The binder, an antibody Fv, covers a mostly helical surface of small ribosomal subunit protein mS42 from Schizosaccharomyces pombe, where charged and polar side chains lie among hydrophobic ones. All structures and binding effects described here are computed, not measured.

Target sequence: MSFQQRFARALDVGYKNFLSKDAVRNIFAYDNHLRGLVQKECKIHQTPYRVPSDLMVQSASDPARANLFNYSSQLVNHDFFFSGLISPERPSADADLGAINLKPGIDASFGSFGELKSQMVDVGNSVFGDGWLWLVYSPEKSLFSLLCTYNASNAFLWGTGFPKFRTNAIVPLLCVNLWQYAYLDDYGLNGKKMYITKWWDMINWTVVNNRFQATRIESL

Starting design: VH: QIQLVQSGSELKKPGASVKVSCKASGYTFTNHYMHWVRQAPGQGLEWIGWINTNTGNPTYAEDFKGRFVFSLDTSVSTAYLQISSLKAEDTAVYFCARDLRISYGAFDIWGQGTTVTVSS VL: DIQMTQSPSFLSASVGDRVTITCRASQSISSHLAWYQQKPGQPPKLLIYAASSLQSGVPDRFSGSGSGTDYTLTISSLQAEDVAVYYCQQSYRTPHTFGGGTKVEIK

Binder residues carry the prefix H: for the heavy chain or L: for the light chain, and target residues have no prefix. Numbering runs sequentially along each chain and follows no antibody scheme. At the start, the heavy-chain loops lie mainly over the stretch from D96 to K103, and the light-chain loops over S112 to S118. Each mutant is built on the working design, the best one so far, and compared with it.

## Mutant 1: L:H32→V

With L:H32→V in place, predicted binding is far weaker than for the starting design. This CDR-L1 histidine rests against G114, and with valine the binder can no longer be placed confidently on the target. Glycine has no side chain, so it leaves a flat patch of helix that a ring can cover. A short, branched valine probably covers it poorly. The swap is dropped.

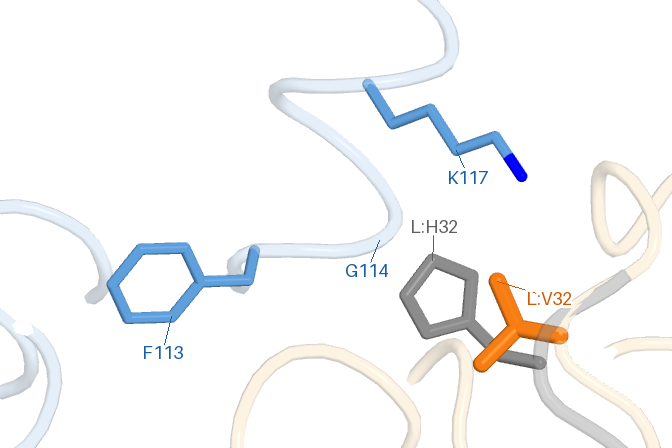
L:H32→V beside F113, G114 and K117, with the old side chain gray, the new one orange and target residues blue. Here and below, any dashes link polar atoms that lie close in one sampled model; some don't hold up in repeat predictions, and the text doesn't count them.

## Mutant 2: H:Y33→Q

Carrying H:Y33→Q, the binder is expected to hold the target far more weakly than the working design does. The CDR-H1 tyrosine lies against I100 and K103, whereas the glutamine mutant has no reliable bound arrangement. A ring offers a broad face to isoleucine and to the hydrocarbon stem of lysine, which a flexible amide presumably cannot replace. H:Y33 stays.

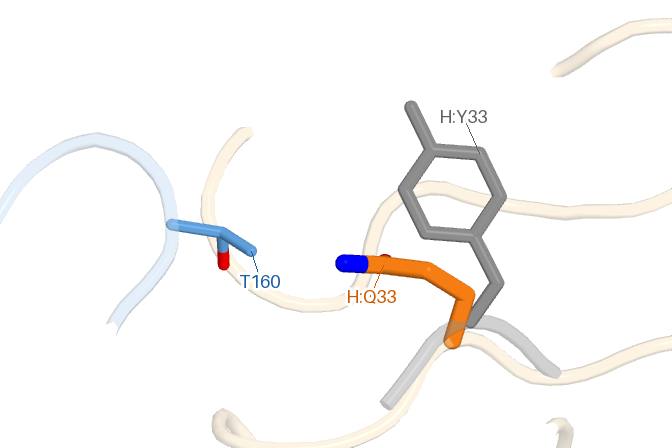
H:Y33→Q with target T160, the old binder laid onto the new pose.

## Mutant 3: L:H32→Y

The prediction for L:H32→Y is a large gain in affinity. Where histidine meets only G114, tyrosine fits against F113, G114 and K117 and hydrogen-bonds to W200. Nearby, L:Y92 adds packing against S118.

Taken with the valine result, this suggests that the site rewards a flat ring with enough reach, and that the hydroxyl helps by finding a polar partner. This mutant becomes the working design.

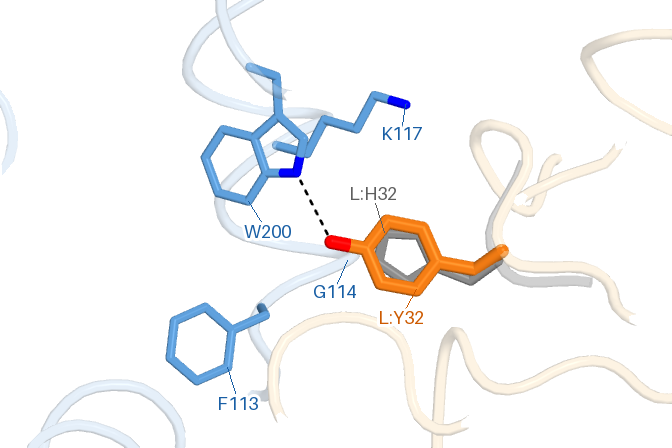
L:H32→Y among target residues F113, G114, K117 and W200.

## Mutant 4: H:H32→L/L:Y92→K

With H:H32→L/L:Y92→K, modelled binding is far weaker than for the working design. H:H32, in CDR-H1, only grazes I100. L:Y92, in CDR-L3, does much more: it lies across G114, E115 and S118, hydrogen-bonds to S118 and makes a backbone hydrogen bond with S112.

The mutant gives no trustworthy complex to inspect. Losing the tyrosine is the likelier cause, but neither swap is tested alone. Both are discarded.

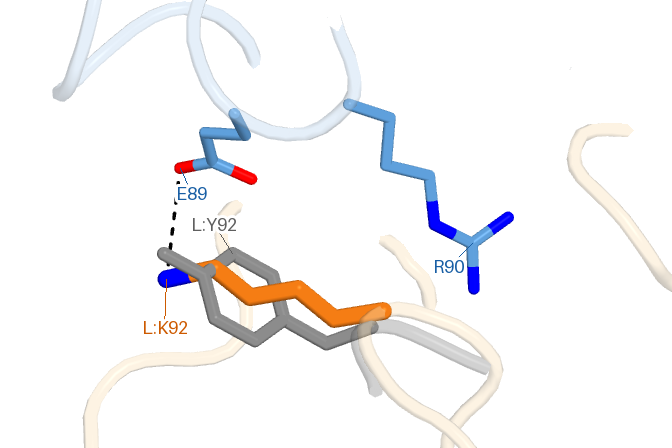
L:Y92→K with target E89 and R90, the old binder superimposed on the new pose.

## Mutant 5: H:H32→W

Carrying H:H32→W, the binder roughly matches the working design in predicted affinity. Histidine brushes I100, and the much larger tryptophan still only brushes A93 and I100.

Elsewhere, H:R101 gains a salt bridge with D96, H:N52 meets I100 and H:S103 meets W205. In exchange, packing is lost between H:N31 and L97, L:Y32 and F113, and L:Y92 and S118. The gains and losses may cancel, and the swap is not kept.

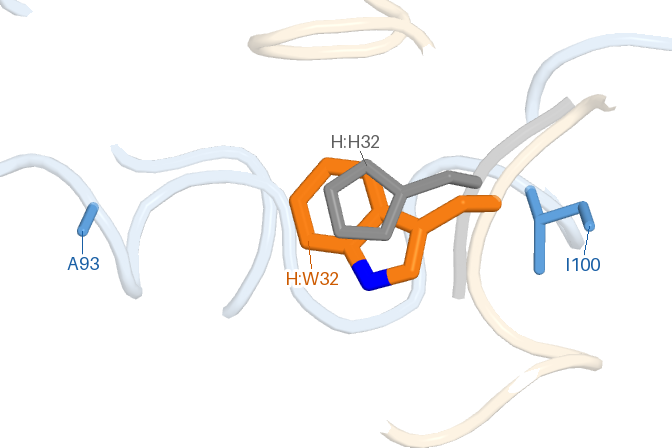
H:H32→W beside target residues A93 and I100.

## Mutant 6: H:N52→Y/L:Y32→Q

The pair H:N52→Y/L:Y32→Q is computed to reduce affinity sharply. H:N52, in CDR-H2, has only glancing contact with I100 and P104, while L:Y32 engages F113, G114, K117 and W200. After the swaps, the binder's placement is uncertain.

Glutamine can form hydrogen bonds but has no ring, so the result fits an aromatic preference at L:32, although the added bulk at H:52 could also contribute. The working design is unchanged.

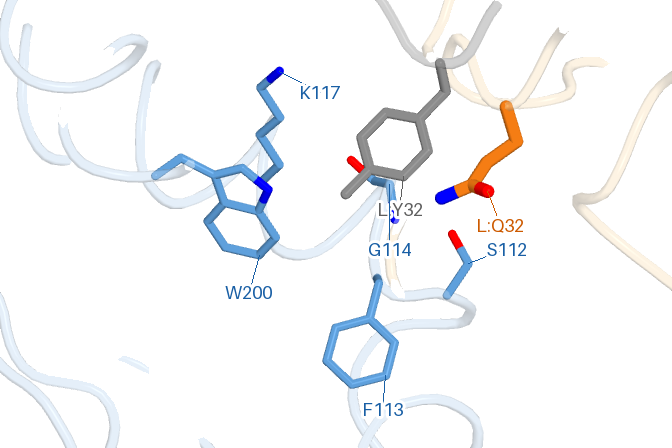
L:Y32→Q with target residues S112, F113, G114, K117 and W200.

## Mutant 7: H:H32→Y/L:H96→Y

With H:H32→Y/L:H96→Y in place, predicted binding is slightly stronger. H:Y32 lightly touches both A93 and I100, where histidine only skims I100. In CDR-L3, L:H96 has no consistent partner on the target, and its replacement just reaches K103.

The longer rings may fill a little space at the margins of the interface, but the gain cannot be assigned to either one. Both enter the working design.

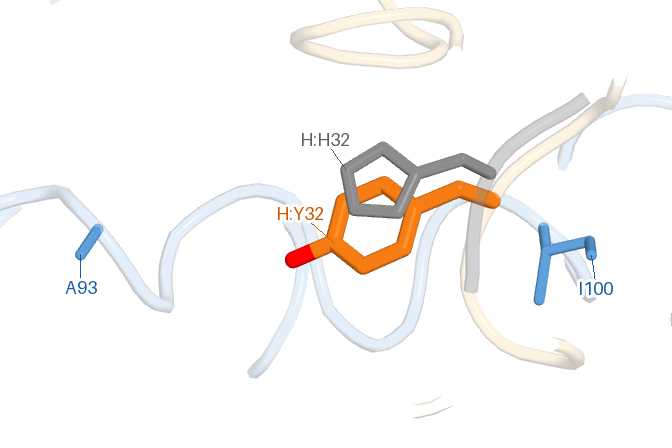
H:H32→Y beside target residues A93 and I100.

## Mutant 8: H:L100→M

Carrying H:L100→M, the binder forms a modelled interaction about as strong as that of the working design. Neither leucine nor methionine makes lasting contact with the target from this CDR-H3 position, which may be why little changes overall.

Other contacts shuffle. H:R101 hydrogen-bonds to the I203 backbone, H:S103 hydrogen-bonds to W205, and H:I102 trades A99 for F113. Meanwhile H:N31 leaves L97, and H:S103 loses its backbone hydrogen bond with D96. The swap is set aside.

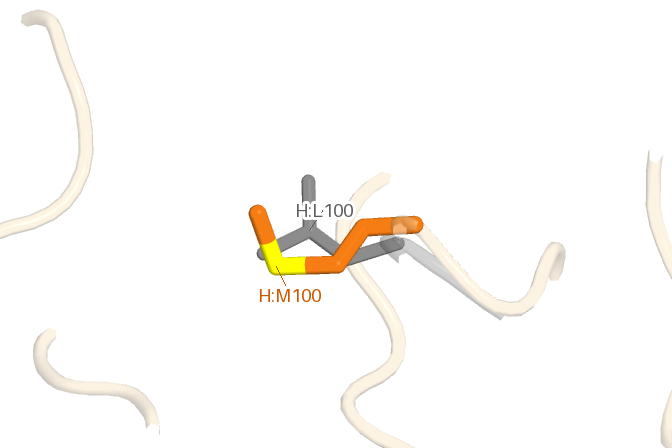
H:L100→M, with no target residue close enough to be drawn.

## Mutant 9: H:S103→K

For H:S103→K, the prediction is a large loss of affinity. This CDR-H3 serine sits against F113 and holds D96 through both backbone and side-chain hydrogen bonding. With lysine, no dependable pose emerges.

A positive charge near an aspartate can look attractive, but the charge of lysine sits at the end of a long chain. That chain probably cannot fit where a small hydroxyl bonds at close range. H:S103 stays.

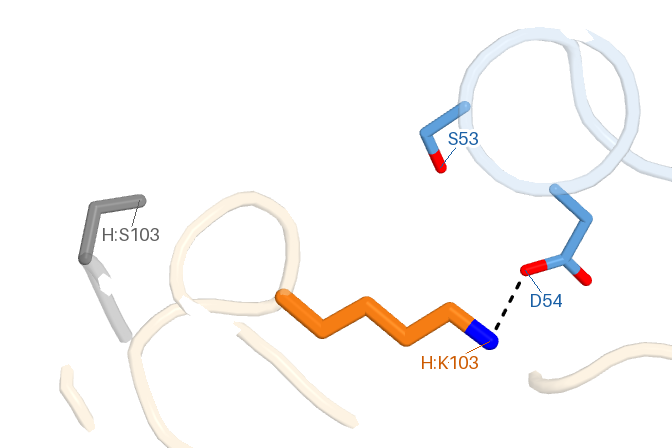
H:S103→K with target S53 and D54, the old binder laid onto the new pose.

## Mutant 10: H:Y32→H/H:N52→D

With H:Y32→H/H:N52→D, binding is expected to be far weaker. Both outgoing residues make only faint contacts, H:Y32 with A93 and I100 and H:N52 with I100 and P104, yet the mutant has no convincing position on the target.

Those contacts do not explain so large a loss. Earlier working designs tolerate histidine at H:32, so suspicion falls on the new negative charge beside nonpolar residues, though that swap is not isolated. Neither is kept.

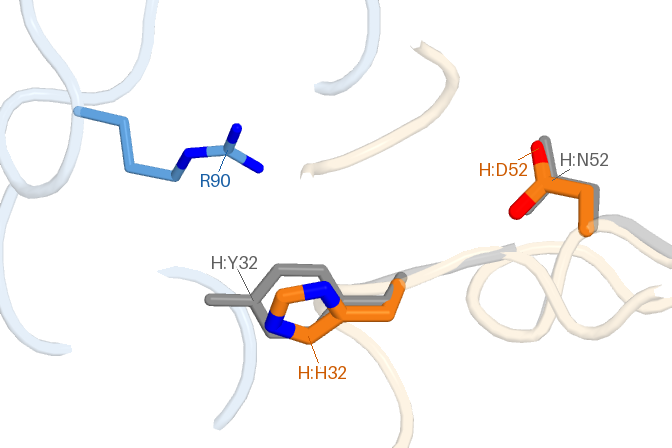
H:Y32→H/H:N52→D with target R90, the old binder superimposed on the new pose.

## Mutant 11: H:L100→W

Carrying H:L100→W, the binder is predicted to grip the target slightly more tightly. Tryptophan settles against A93 from a position where leucine has no regular contact, and L:S30 adds packing against K117.

Since methionine also fails to engage the target, the size and shape of the indole ring probably matter more than hydrophobicity alone. H:W100 joins the working design.

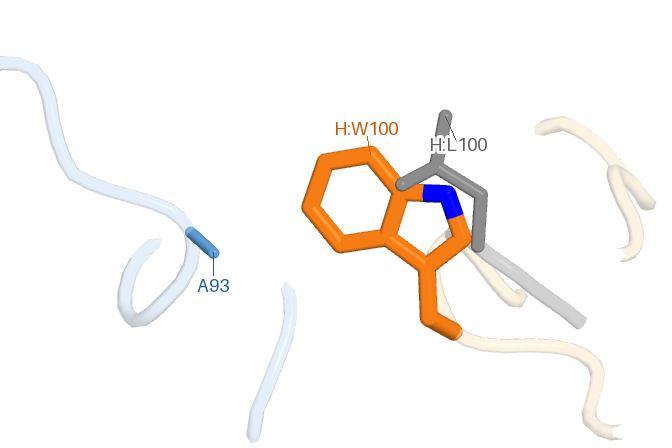
H:L100→W beside target residue A93.

## Mutant 12: H:W50→Q/L:S31→E

The pair H:W50→Q/L:S31→E is computed to be roughly neutral for affinity. In CDR-H2, tryptophan packs against K103, which glutamine hardly reaches. In CDR-L1, glutamate turns the serine's faint contact with K117 into a salt bridge.

H:N52 also gains a hydrogen bond to the I100 backbone and H:Y104 meets W200, while L:S30 loses packing with K117 and L:Y92 with S118. The salt bridge may offset the lost ring, or both swaps may matter little. Neither is carried forward.

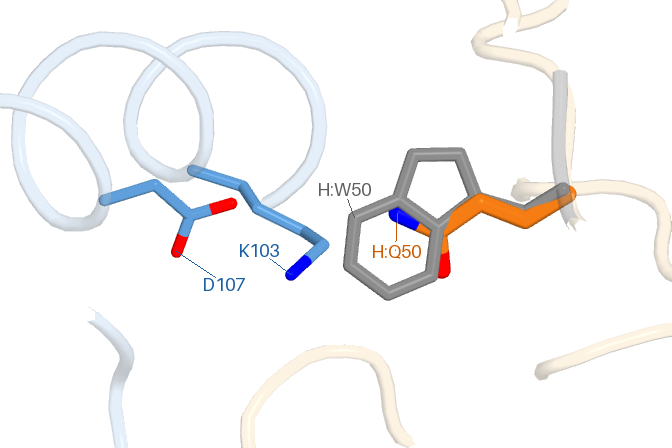
H:W50→Q with target residues K103 and D107.

## Mutant 13: L:S30→Q

With L:S30→Q in place, predicted binding is about the same. Glutamine keeps this CDR-L1 position's packing and backbone hydrogen bond with K117, but it leans on S118 where serine hydrogen-bonds to it. L:Y32 loses packing with K117, and L:Y92 with S118.

A backbone bond needs no particular side chain, which may explain the tolerance. The working design retains serine.

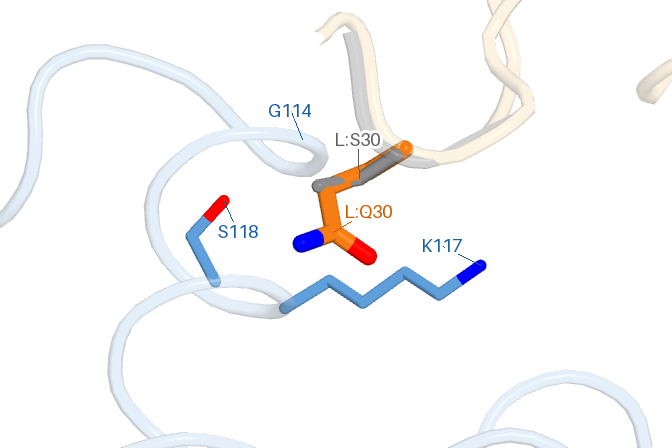
L:S30→Q with target residues G114, K117 and S118.

## Mutant 14: H:N52→W

Carrying H:N52→W, the binder is about level with the working design in modelled affinity. Asparagine by now rests against I100, and tryptophan spans both I100 and P104. H:Y32 gains contact with L97, and H:Y33 hydrogen-bonds to the I100 backbone.

However, H:N54 loses its packing with I100 and its hydrogen bond to N101, and L:S30 loses packing with K117. The ring seems to gain contact at a neighbour's expense, and it is not adopted.

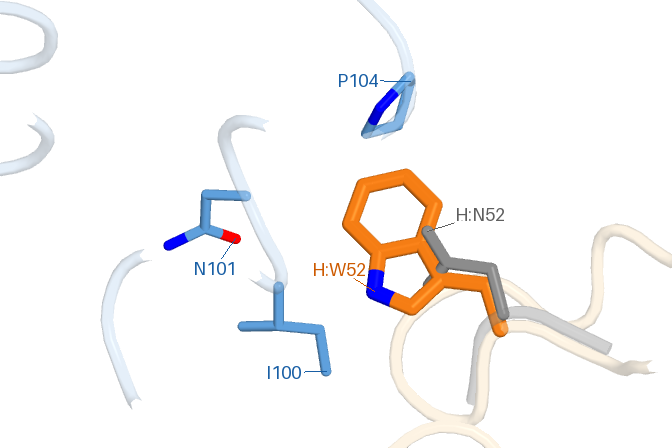
H:N52→W with target residues I100, N101 and P104.

## The resulting design

The best design overall is mutant 11, which carries H:H32→Y/H:L100→W/L:H32→Y/L:H96→Y. It is predicted to bind far more strongly than the start, and its interface is modelled with confidence.

Final sequence: VH: QIQLVQSGSELKKPGASVKVSCKASGYTFTNYYMHWVRQAPGQGLEWIGWINTNTGNPTYAEDFKGRFVFSLDTSVSTAYLQISSLKAEDTAVYFCARDWRISYGAFDIWGQGTTVTVSS VL: DIQMTQSPSFLSASVGDRVTITCRASQSISSYLAWYQQKPGQPPKLLIYAASSLQSGVPDRFSGSGSGTDYTLTISSLQAEDVAVYYCQQSYRTPYTFGGGTKVEIK

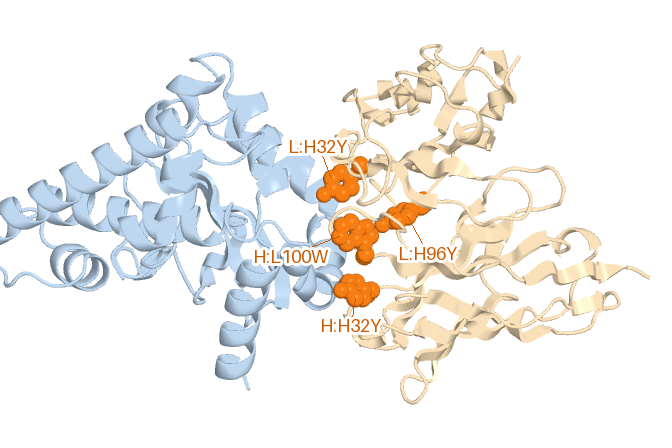
The whole final complex, with the target pale blue, the binder pale orange and the side chains that differ from the start as orange spheres.

## What this target wants from a binder

The predictions favor aromatic rings laid against the helices. The clearest cases are tyrosine at L:32, covering F113, G114 and K117 and bonding to W200, and tyrosine at H:33, over I100 and K103. L:Y92 appears to play a similar part along G114, E115 and S118, though its evidence comes from a paired swap.

In CDR-H3 they favor a small hydrogen-bonding residue, serine, at H:103 next to D96. In the final model H:R101 forms a salt bridge with D96, H:I102 packs against A99, I100 and K103, H:Y104 hydrogen-bonds to D201, and L:R93 pairs with E115, but none of these positions is varied.

At the margins, tryptophan at H:100 and the tyrosine pair at H:32 and L:96 bring slight predicted gains, while glutamine at L:30 and tryptophan at H:52 are merely tolerated. The predictions argue against replacing the central rings with small or flexible side chains, against lysine at H:103 and, less certainly, against a negative charge at H:52.